A binder for this site has to grip a helical surface where small, nonpolar side chains lie among glutamates and arginines. Covering the nonpolar patches means approaching charges of both signs, which are costly to remove from water. The target is a four helix bundle protein from Sandaracinus amylolyticus, and the binder is a nanobody.

Target sequence: MSGNEGVLDVEVVAERAVARLGENAERLRTRSRWLADQVERAAGSLLLNLGEQRHNARGNRRLRLETAAGSASELRSALRFARLYRHLDAAVCEEIDRDLDRVLAMIWRMRRRCGA

Starting nanobody: QVQLVESGGGSVQAGGSLRLSCAASGSISSLYSLGWFRQAPGKEREGVAALLTRIGGTYYANSVKGRFTVSLDNAKNTVYLQMNSLKPEDTALYYCAATSRVSIYPLRPEAYDYWGQGTQVTVSA

Here is the predicted structure of the unmutated complex.
Amino acid sequence: MSGNEGVLDVEVVAERAVARLGENAERLRTRSRWLADQVERAAGSLLLNLGEQRHNARGNRRLRLETAAGSASELRSALRFARLYRHLDAAVCEEIDRDLDRVLAMIWRMRRRCGA
Amino acid sequence: QVQLVESGGGSVQAGGSLRLSCAASGSISSLYSLGWFRQAPGKEREGVAALLTRIGGTYYANSVKGRFTVSLDNAKNTVYLQMNSLKPEDTALYYCAATSRVSIYPLRPEAYDYWGQGTQVTVSA
């Protein structure tokens, strides 16, 4: 994927966030299986819906983007919990959270282009 | 339908190197992850290394970090596993695997839908 254009695709930023979650997923699971399961579901939903919206008709695109935003928000809440209870390092949580915040901003702009 | 064909296995003495190749064909444009797995006799299949096809992110089992490198040649649709500083414990049947499903556990076999036939790696003391 090209970073040489200066602005990253929403899927690339989301994949980077999910990759960082993946690097820490087993550690999280050891400390909280419940939270790890929630993170897994939300991360999968985020990437699936961002990928699917590219290939769907306009009507379904808006729904896919709304679902992806919900999933990104769920991940941010899970990271807040993981940081609070020290299941993951604060720096790791902050790094992932910054990418998810950027993902949400990109989704917001994409949703406006689908005609609210 | 994705087909995976491994090659490059063989016998080598401890400390040696091998490079495994996996040629992917078929409906490969939607793949999410490519992985290398291994299975020694009497043991469960375990993840060795994986690569996210879109952004090139990589994952490694702790036992191979620093020694093995996974890479992808998009022009040839071939994923490689460079194995350096080989140990007798690396002896196993090595499998290439692929999936279009998203998972945060890319070293778990359950994340993968397509599998090659395997190539044997034998490391003697």

All structures and all changes in binding described here are computed, and none has been checked by measurement. Residues are numbered sequentially along each chain, not by an antibody scheme.

## Variant 1: I55T

I55T, in CDR2, is predicted to bind worse than the starting design. Ile55 rests against the target's Glu15, whereas the threonine variant has no reliable pose. A shorter, more polar side chain may cover the glutamate's carbon stem less well.

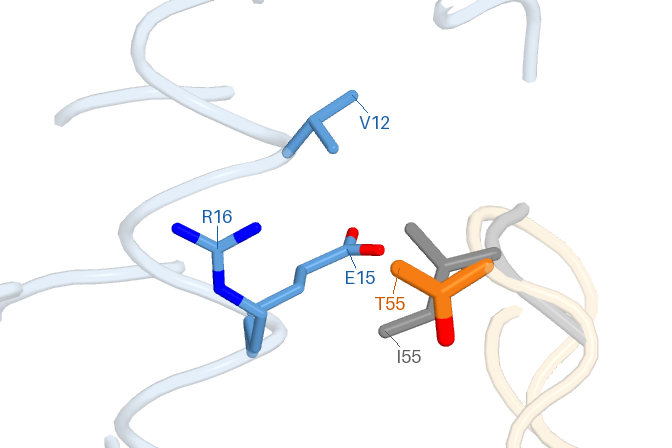
I55T overlaid on the earlier pose, with the old side chain gray, the new one orange, and target Val12, Glu15 and Arg16 blue. Here and below, any dashes link polar atoms that lie close in one sampled model; the text follows the consensus of the predictions, so the two can differ.

## Variant 2: I55V

With I55V, predicted affinity decreases. Valine keeps the nonpolar character of the isoleucine that touches target Glu15, but is one carbon smaller. The complex is too uncertain to show whether that carbon accounts for the loss.

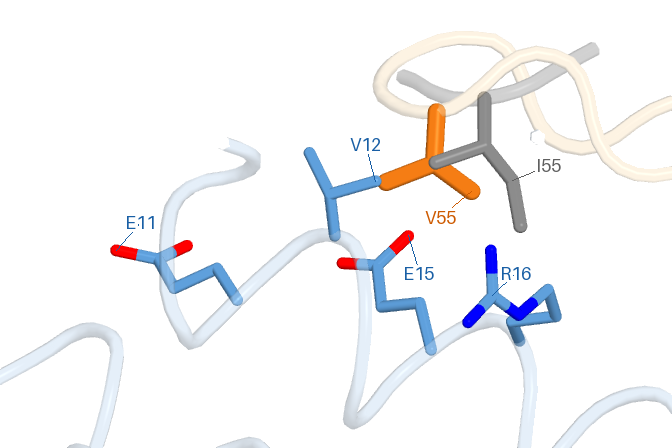
I55V beside target Glu11, Val12, Glu15 and Arg16.

## Variant 3: R54V

The CDR2 substitution R54V is expected to hurt. The binder's Arg54 forms a salt bridge with target Glu11 and lies against Glu15, though it is also near the target's own Arg54. The valine variant cannot be placed with confidence. Pairing with the acidic patch is probably worth more than relief from the nearby positive charge.

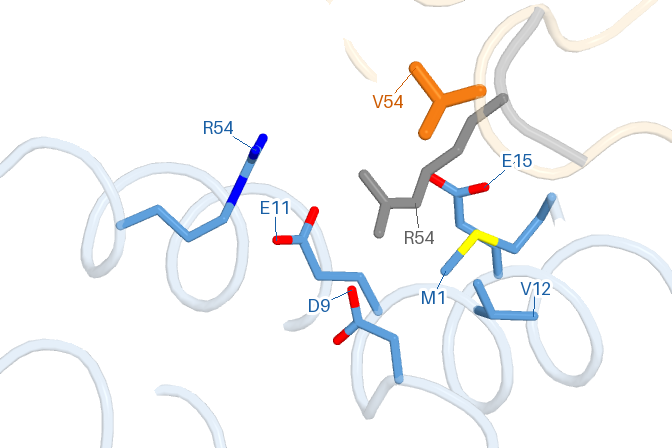
R54V overlaid on the earlier pose, with target Met1, Asp9, Glu11, Val12, Glu15 and Arg54.

## Variant 4: Y59L

Y59L, also in CDR2, is inferior by the score. Tyr59 lies across target Ala19, Gly22 and Glu23 and hydrogen bonds to the backbone of Ala19. No dependable pose emerges with leucine, which lacks both the hydroxyl and the flat ring that seem to suit this shallow stretch of helix.

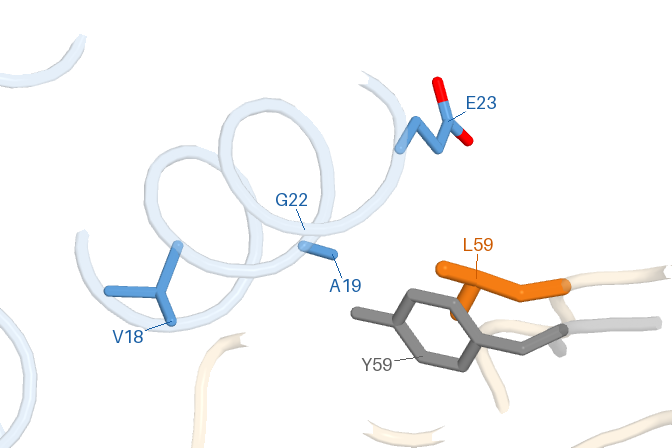
Y59L beside target Val18, Ala19, Gly22 and Glu23.

## Variant 5: Y32K

Predicted affinity decreases with Y32K in CDR1. Tyr32 leans on target Leu47, and a flexible, charged lysine is plausibly a poorer partner for that hydrocarbon surface. The lysine's own contacts are unknown because the modelled complex is unreliable.

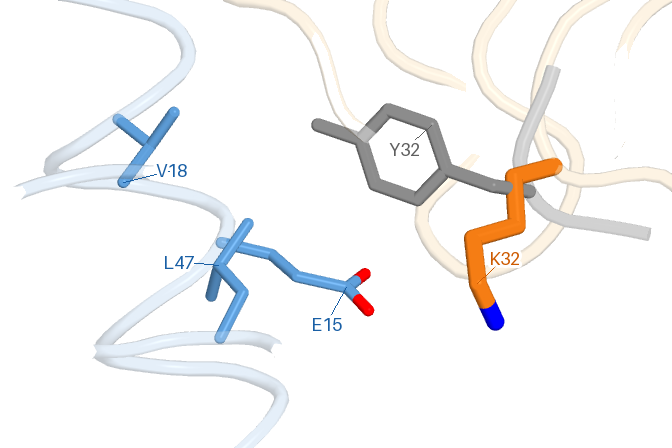
Y32K near target Glu15, Val18 and Leu47.

## Variant 6: Y105L

In CDR3, Y105L is predicted to bind worse. Tyr105 touches target Ala25, Glu26 and Glu40, while the leucine variant finds no convincing placement. Leucine may be too compact to span these residues as a ring does. The starting nanobody remains the working design.

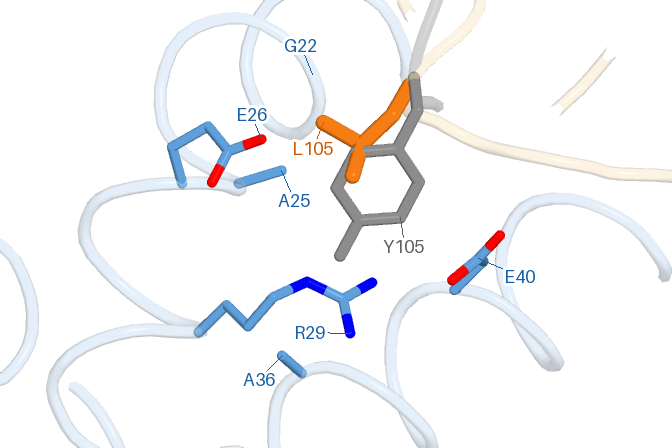
Y105L among target Gly22, Ala25, Glu26, Arg29, Ala36 and Glu40.

## Variant 7: Y105F

Y105F is predicted to bind far better and becomes the working design. Phe105 keeps the tyrosine's contacts with target Ala25, Glu26 and Glu40 and adds Arg29. Elsewhere, the binder's Leu52 now meets target Ala19.

Together with the leucine result, this suggests that the position favors an aromatic ring without a hydroxyl. The hydroxyl may have to shed water without gaining a good partner, or may keep the ring from settling.

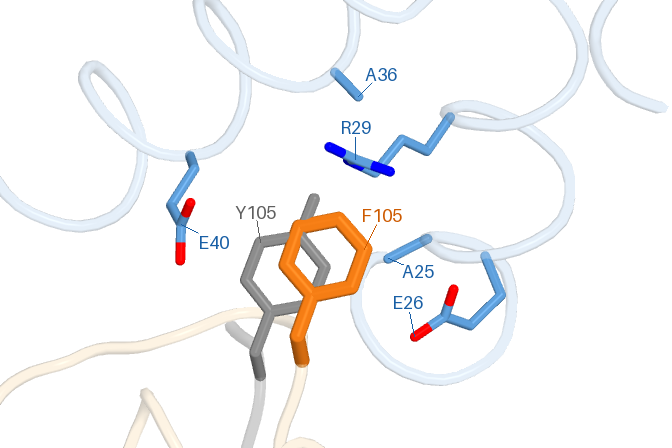
Y105F among target Ala25, Glu26, Arg29, Ala36 and Glu40.

## Variant 8: A111S

A111S, in CDR3, is expected to help, and it joins Y105F in the working design. Neither alanine nor serine makes a lasting contact with the target here, so the contacts do not explain the gain.

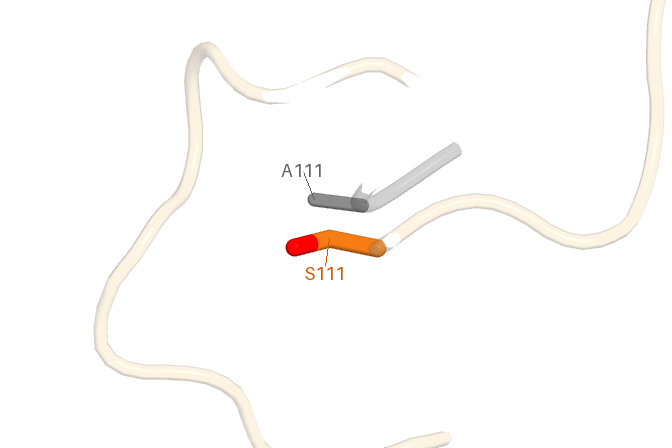
A111S, with no target residue close enough to be drawn.

## Variant 9: I104T

Predicted affinity decreases sharply with I104T. In the working design, this CDR3 isoleucine sits against target Leu21, Ala25, Val39 and Glu40, a mostly nonpolar group. The threonine variant has no trustworthy pose. It likely suffers from offering less hydrocarbon and bringing a hydroxyl into that setting.

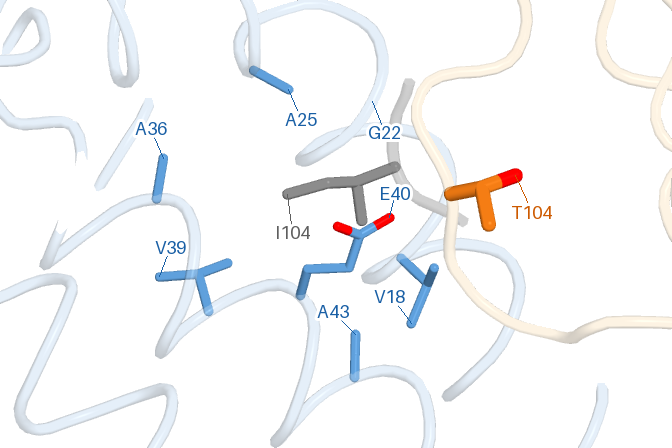
I104T overlaid on the earlier pose, with target Val18, Gly22, Ala25, Ala36, Val39, Glu40 and Ala43.

## Variant 10: R108K

R108K, in CDR3, is far inferior by the score. Arg108 forms a salt bridge with target Glu26 and lies against Arg29 despite their like charges. Lysine keeps the charge, yet the complex becomes uncertain. Arginine's flat guanidinium group may be what matters, since it can donate several hydrogen bonds and stack on another arginine.

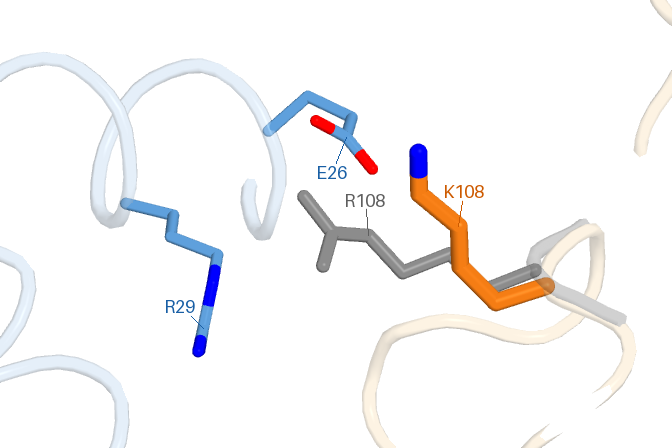
R108K beside target Glu26 and Arg29.

## Variant 11: G57Y

With G57Y in CDR2, predicted affinity increases greatly, and the substitution is carried forward. Gly57 has no persistent target contact, whereas Tyr57 covers target Ala19 and Glu23 and hydrogen bonds to Glu23. The ring appears to use vacant surface while giving the glutamate a neutral partner.

Other contacts shift too and may contribute. The binder's Tyr32 gains target Glu15 and its Ile55 gains Val12 and Arg16, while its Ile104 loses Leu21.

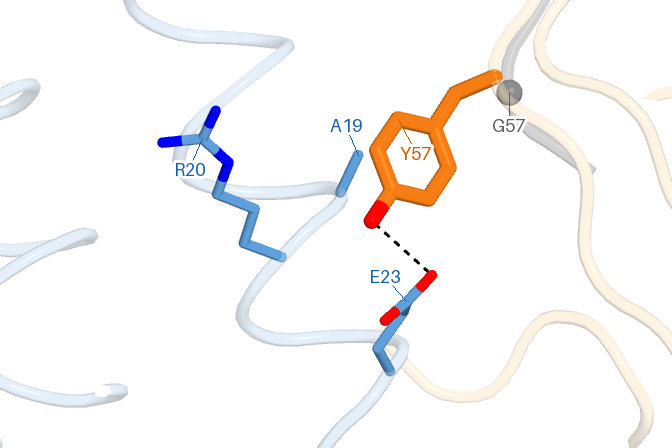
G57Y beside target Ala19, Arg20 and Glu23.

## Variant 12: I104A

I104A is expected to hurt badly. Ile104 presses on target Ala25, Val39 and Glu40, with a backbone hydrogen bond to Glu40. Alanine only grazes target Val18, Leu21, Gly22, Ala25, Glu40 and Ala43, apparently leaving a hollow unfilled.

The binder's Tyr32, Ile55 and Phe105 also lose target Leu47, Val12 and Glu26, respectively. A new salt bridge from binder Arg108 to target Glu40 does not make up the difference.

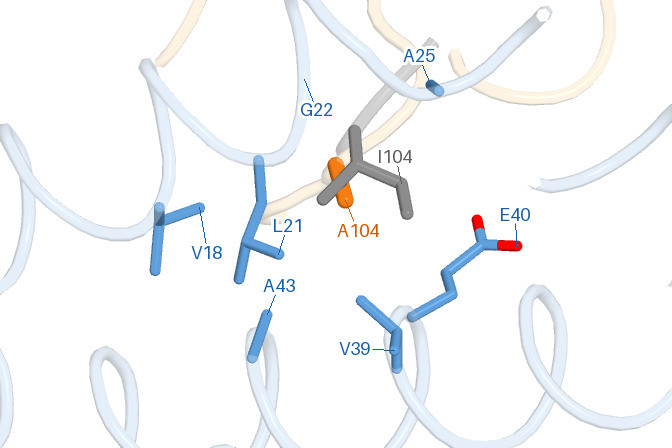
I104A among target Val18, Leu21, Gly22, Ala25, Val39, Glu40 and Ala43.

## Variant 13: I55V

On the present working design, I55V leaves predicted affinity about unchanged, and Ile55 stays. Valine reaches the same target residues as isoleucine: Val12, Glu15 and Arg16. This substitution is unfavorable in the starting nanobody, so its effect depends on context. Perhaps a better supported interface can spare the carbon.

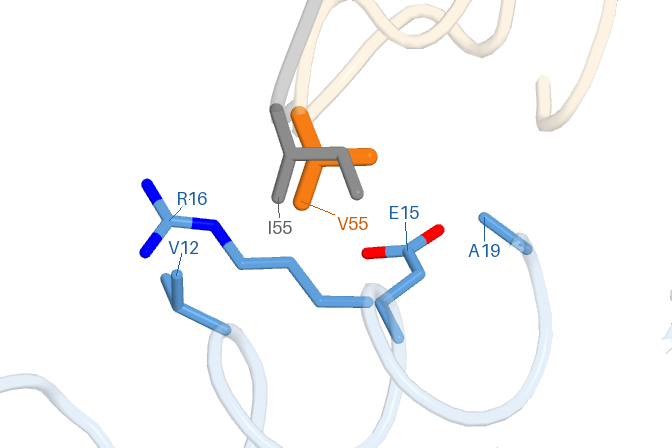
I55V beside target Val12, Glu15, Arg16 and Ala19.

## Variant 14: Y57D

Y57D is predicted to bind far worse. Aspartate still touches target Ala19, but it replaces the packing and hydrogen bond at Glu23 with a close approach of two negative charges. The binder's Tyr32 also loses target Glu15 and Leu47, and its Ile55 loses Val12. Repulsion and loss of the ring probably both contribute.

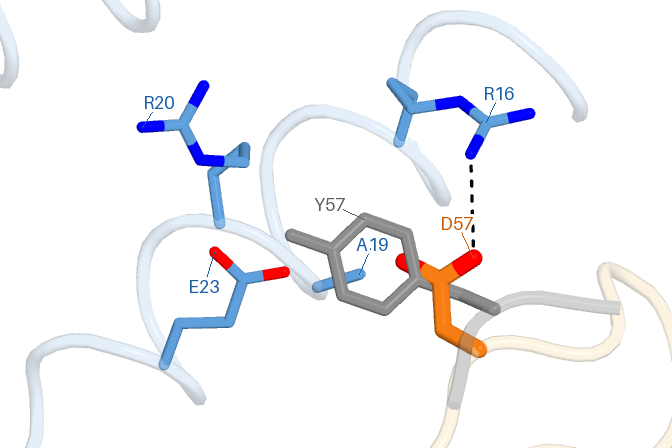
Y57D beside target Arg16, Ala19, Arg20 and Glu23.

## Variant 15: I104E

I104E brings a large decrease in predicted affinity. Isoleucine fits against target Ala25, Val39 and Glu40, while glutamate yields no credible pose. In the same place, its carboxylate would face nonpolar side chains and another acid, a likely reason for the result.

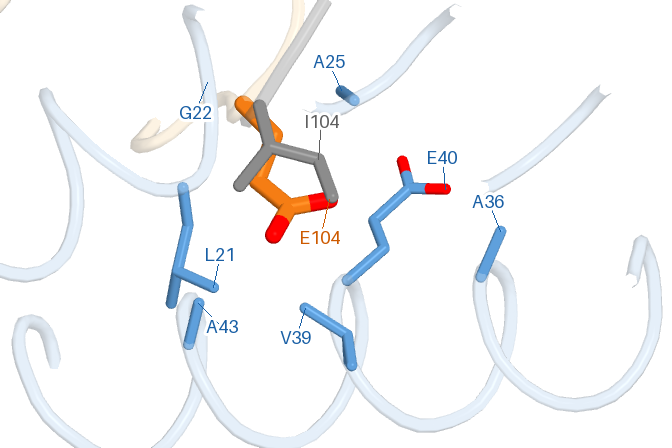
I104E among target Leu21, Gly22, Ala25, Ala36, Val39, Glu40 and Ala43.

## The resulting design

The best design carries G57Y, Y105F and A111S. It is predicted to bind far better than the start, and its interface is modelled with confidence.

Final nanobody: QVQLVESGGGSVQAGGSLRLSCAASGSISSLYSLGWFRQAPGKEREGVAALLTRIGYTYYANSVKGRFTVSLDNAKNTVYLQMNSLKPEDTALYYCAATSRVSIFPLRPESYDYWGQGTQVTVSA

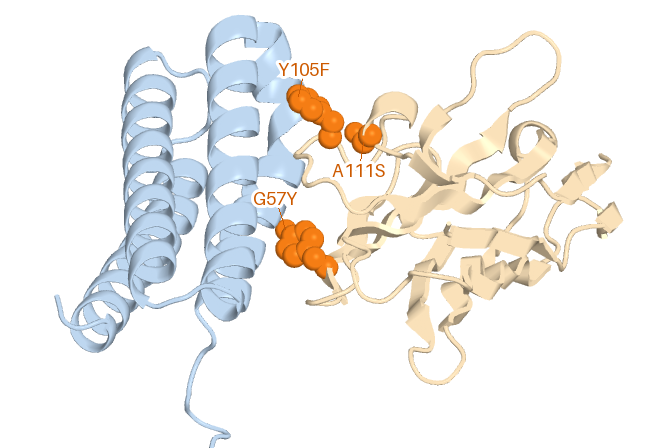
The whole final complex, with the target pale blue, the binder pale orange, and side chains that differ from the start as orange spheres.

## What this target wants

In CDR3, the predictions favor a bulky nonpolar side chain at 104, where isoleucine meets target Ala25 and Val39, and an aromatic ring at 105, where phenylalanine outranks tyrosine and leucine. Polar contacts flank this pair: binder Ser103 hydrogen bonds to target Glu40, and binder Arg108 pairs with target Glu26. Serine is favored at 111 for reasons the contacts leave open.

In CDR2, they favor tyrosines at 57 and 59, which combine ring packing with hydrogen bonds around target Ala19 and Glu23, and arginine at 54, which in the final complex pairs with target Glu11 and Glu15. Binder Leu52 adds nonpolar contact, as does position 55, where valine serves about as well as isoleucine in the final design. In CDR1, Tyr32 covers target Leu47 and Glu15.

The predictions argue most strongly against a small, polar or acidic residue at 104, an acid at 57, and lysine in place of Arg108. Replacing the rings at 32 and 59 or the arginine at 54 is also disfavored, though each rests on a single substitution in the starting design.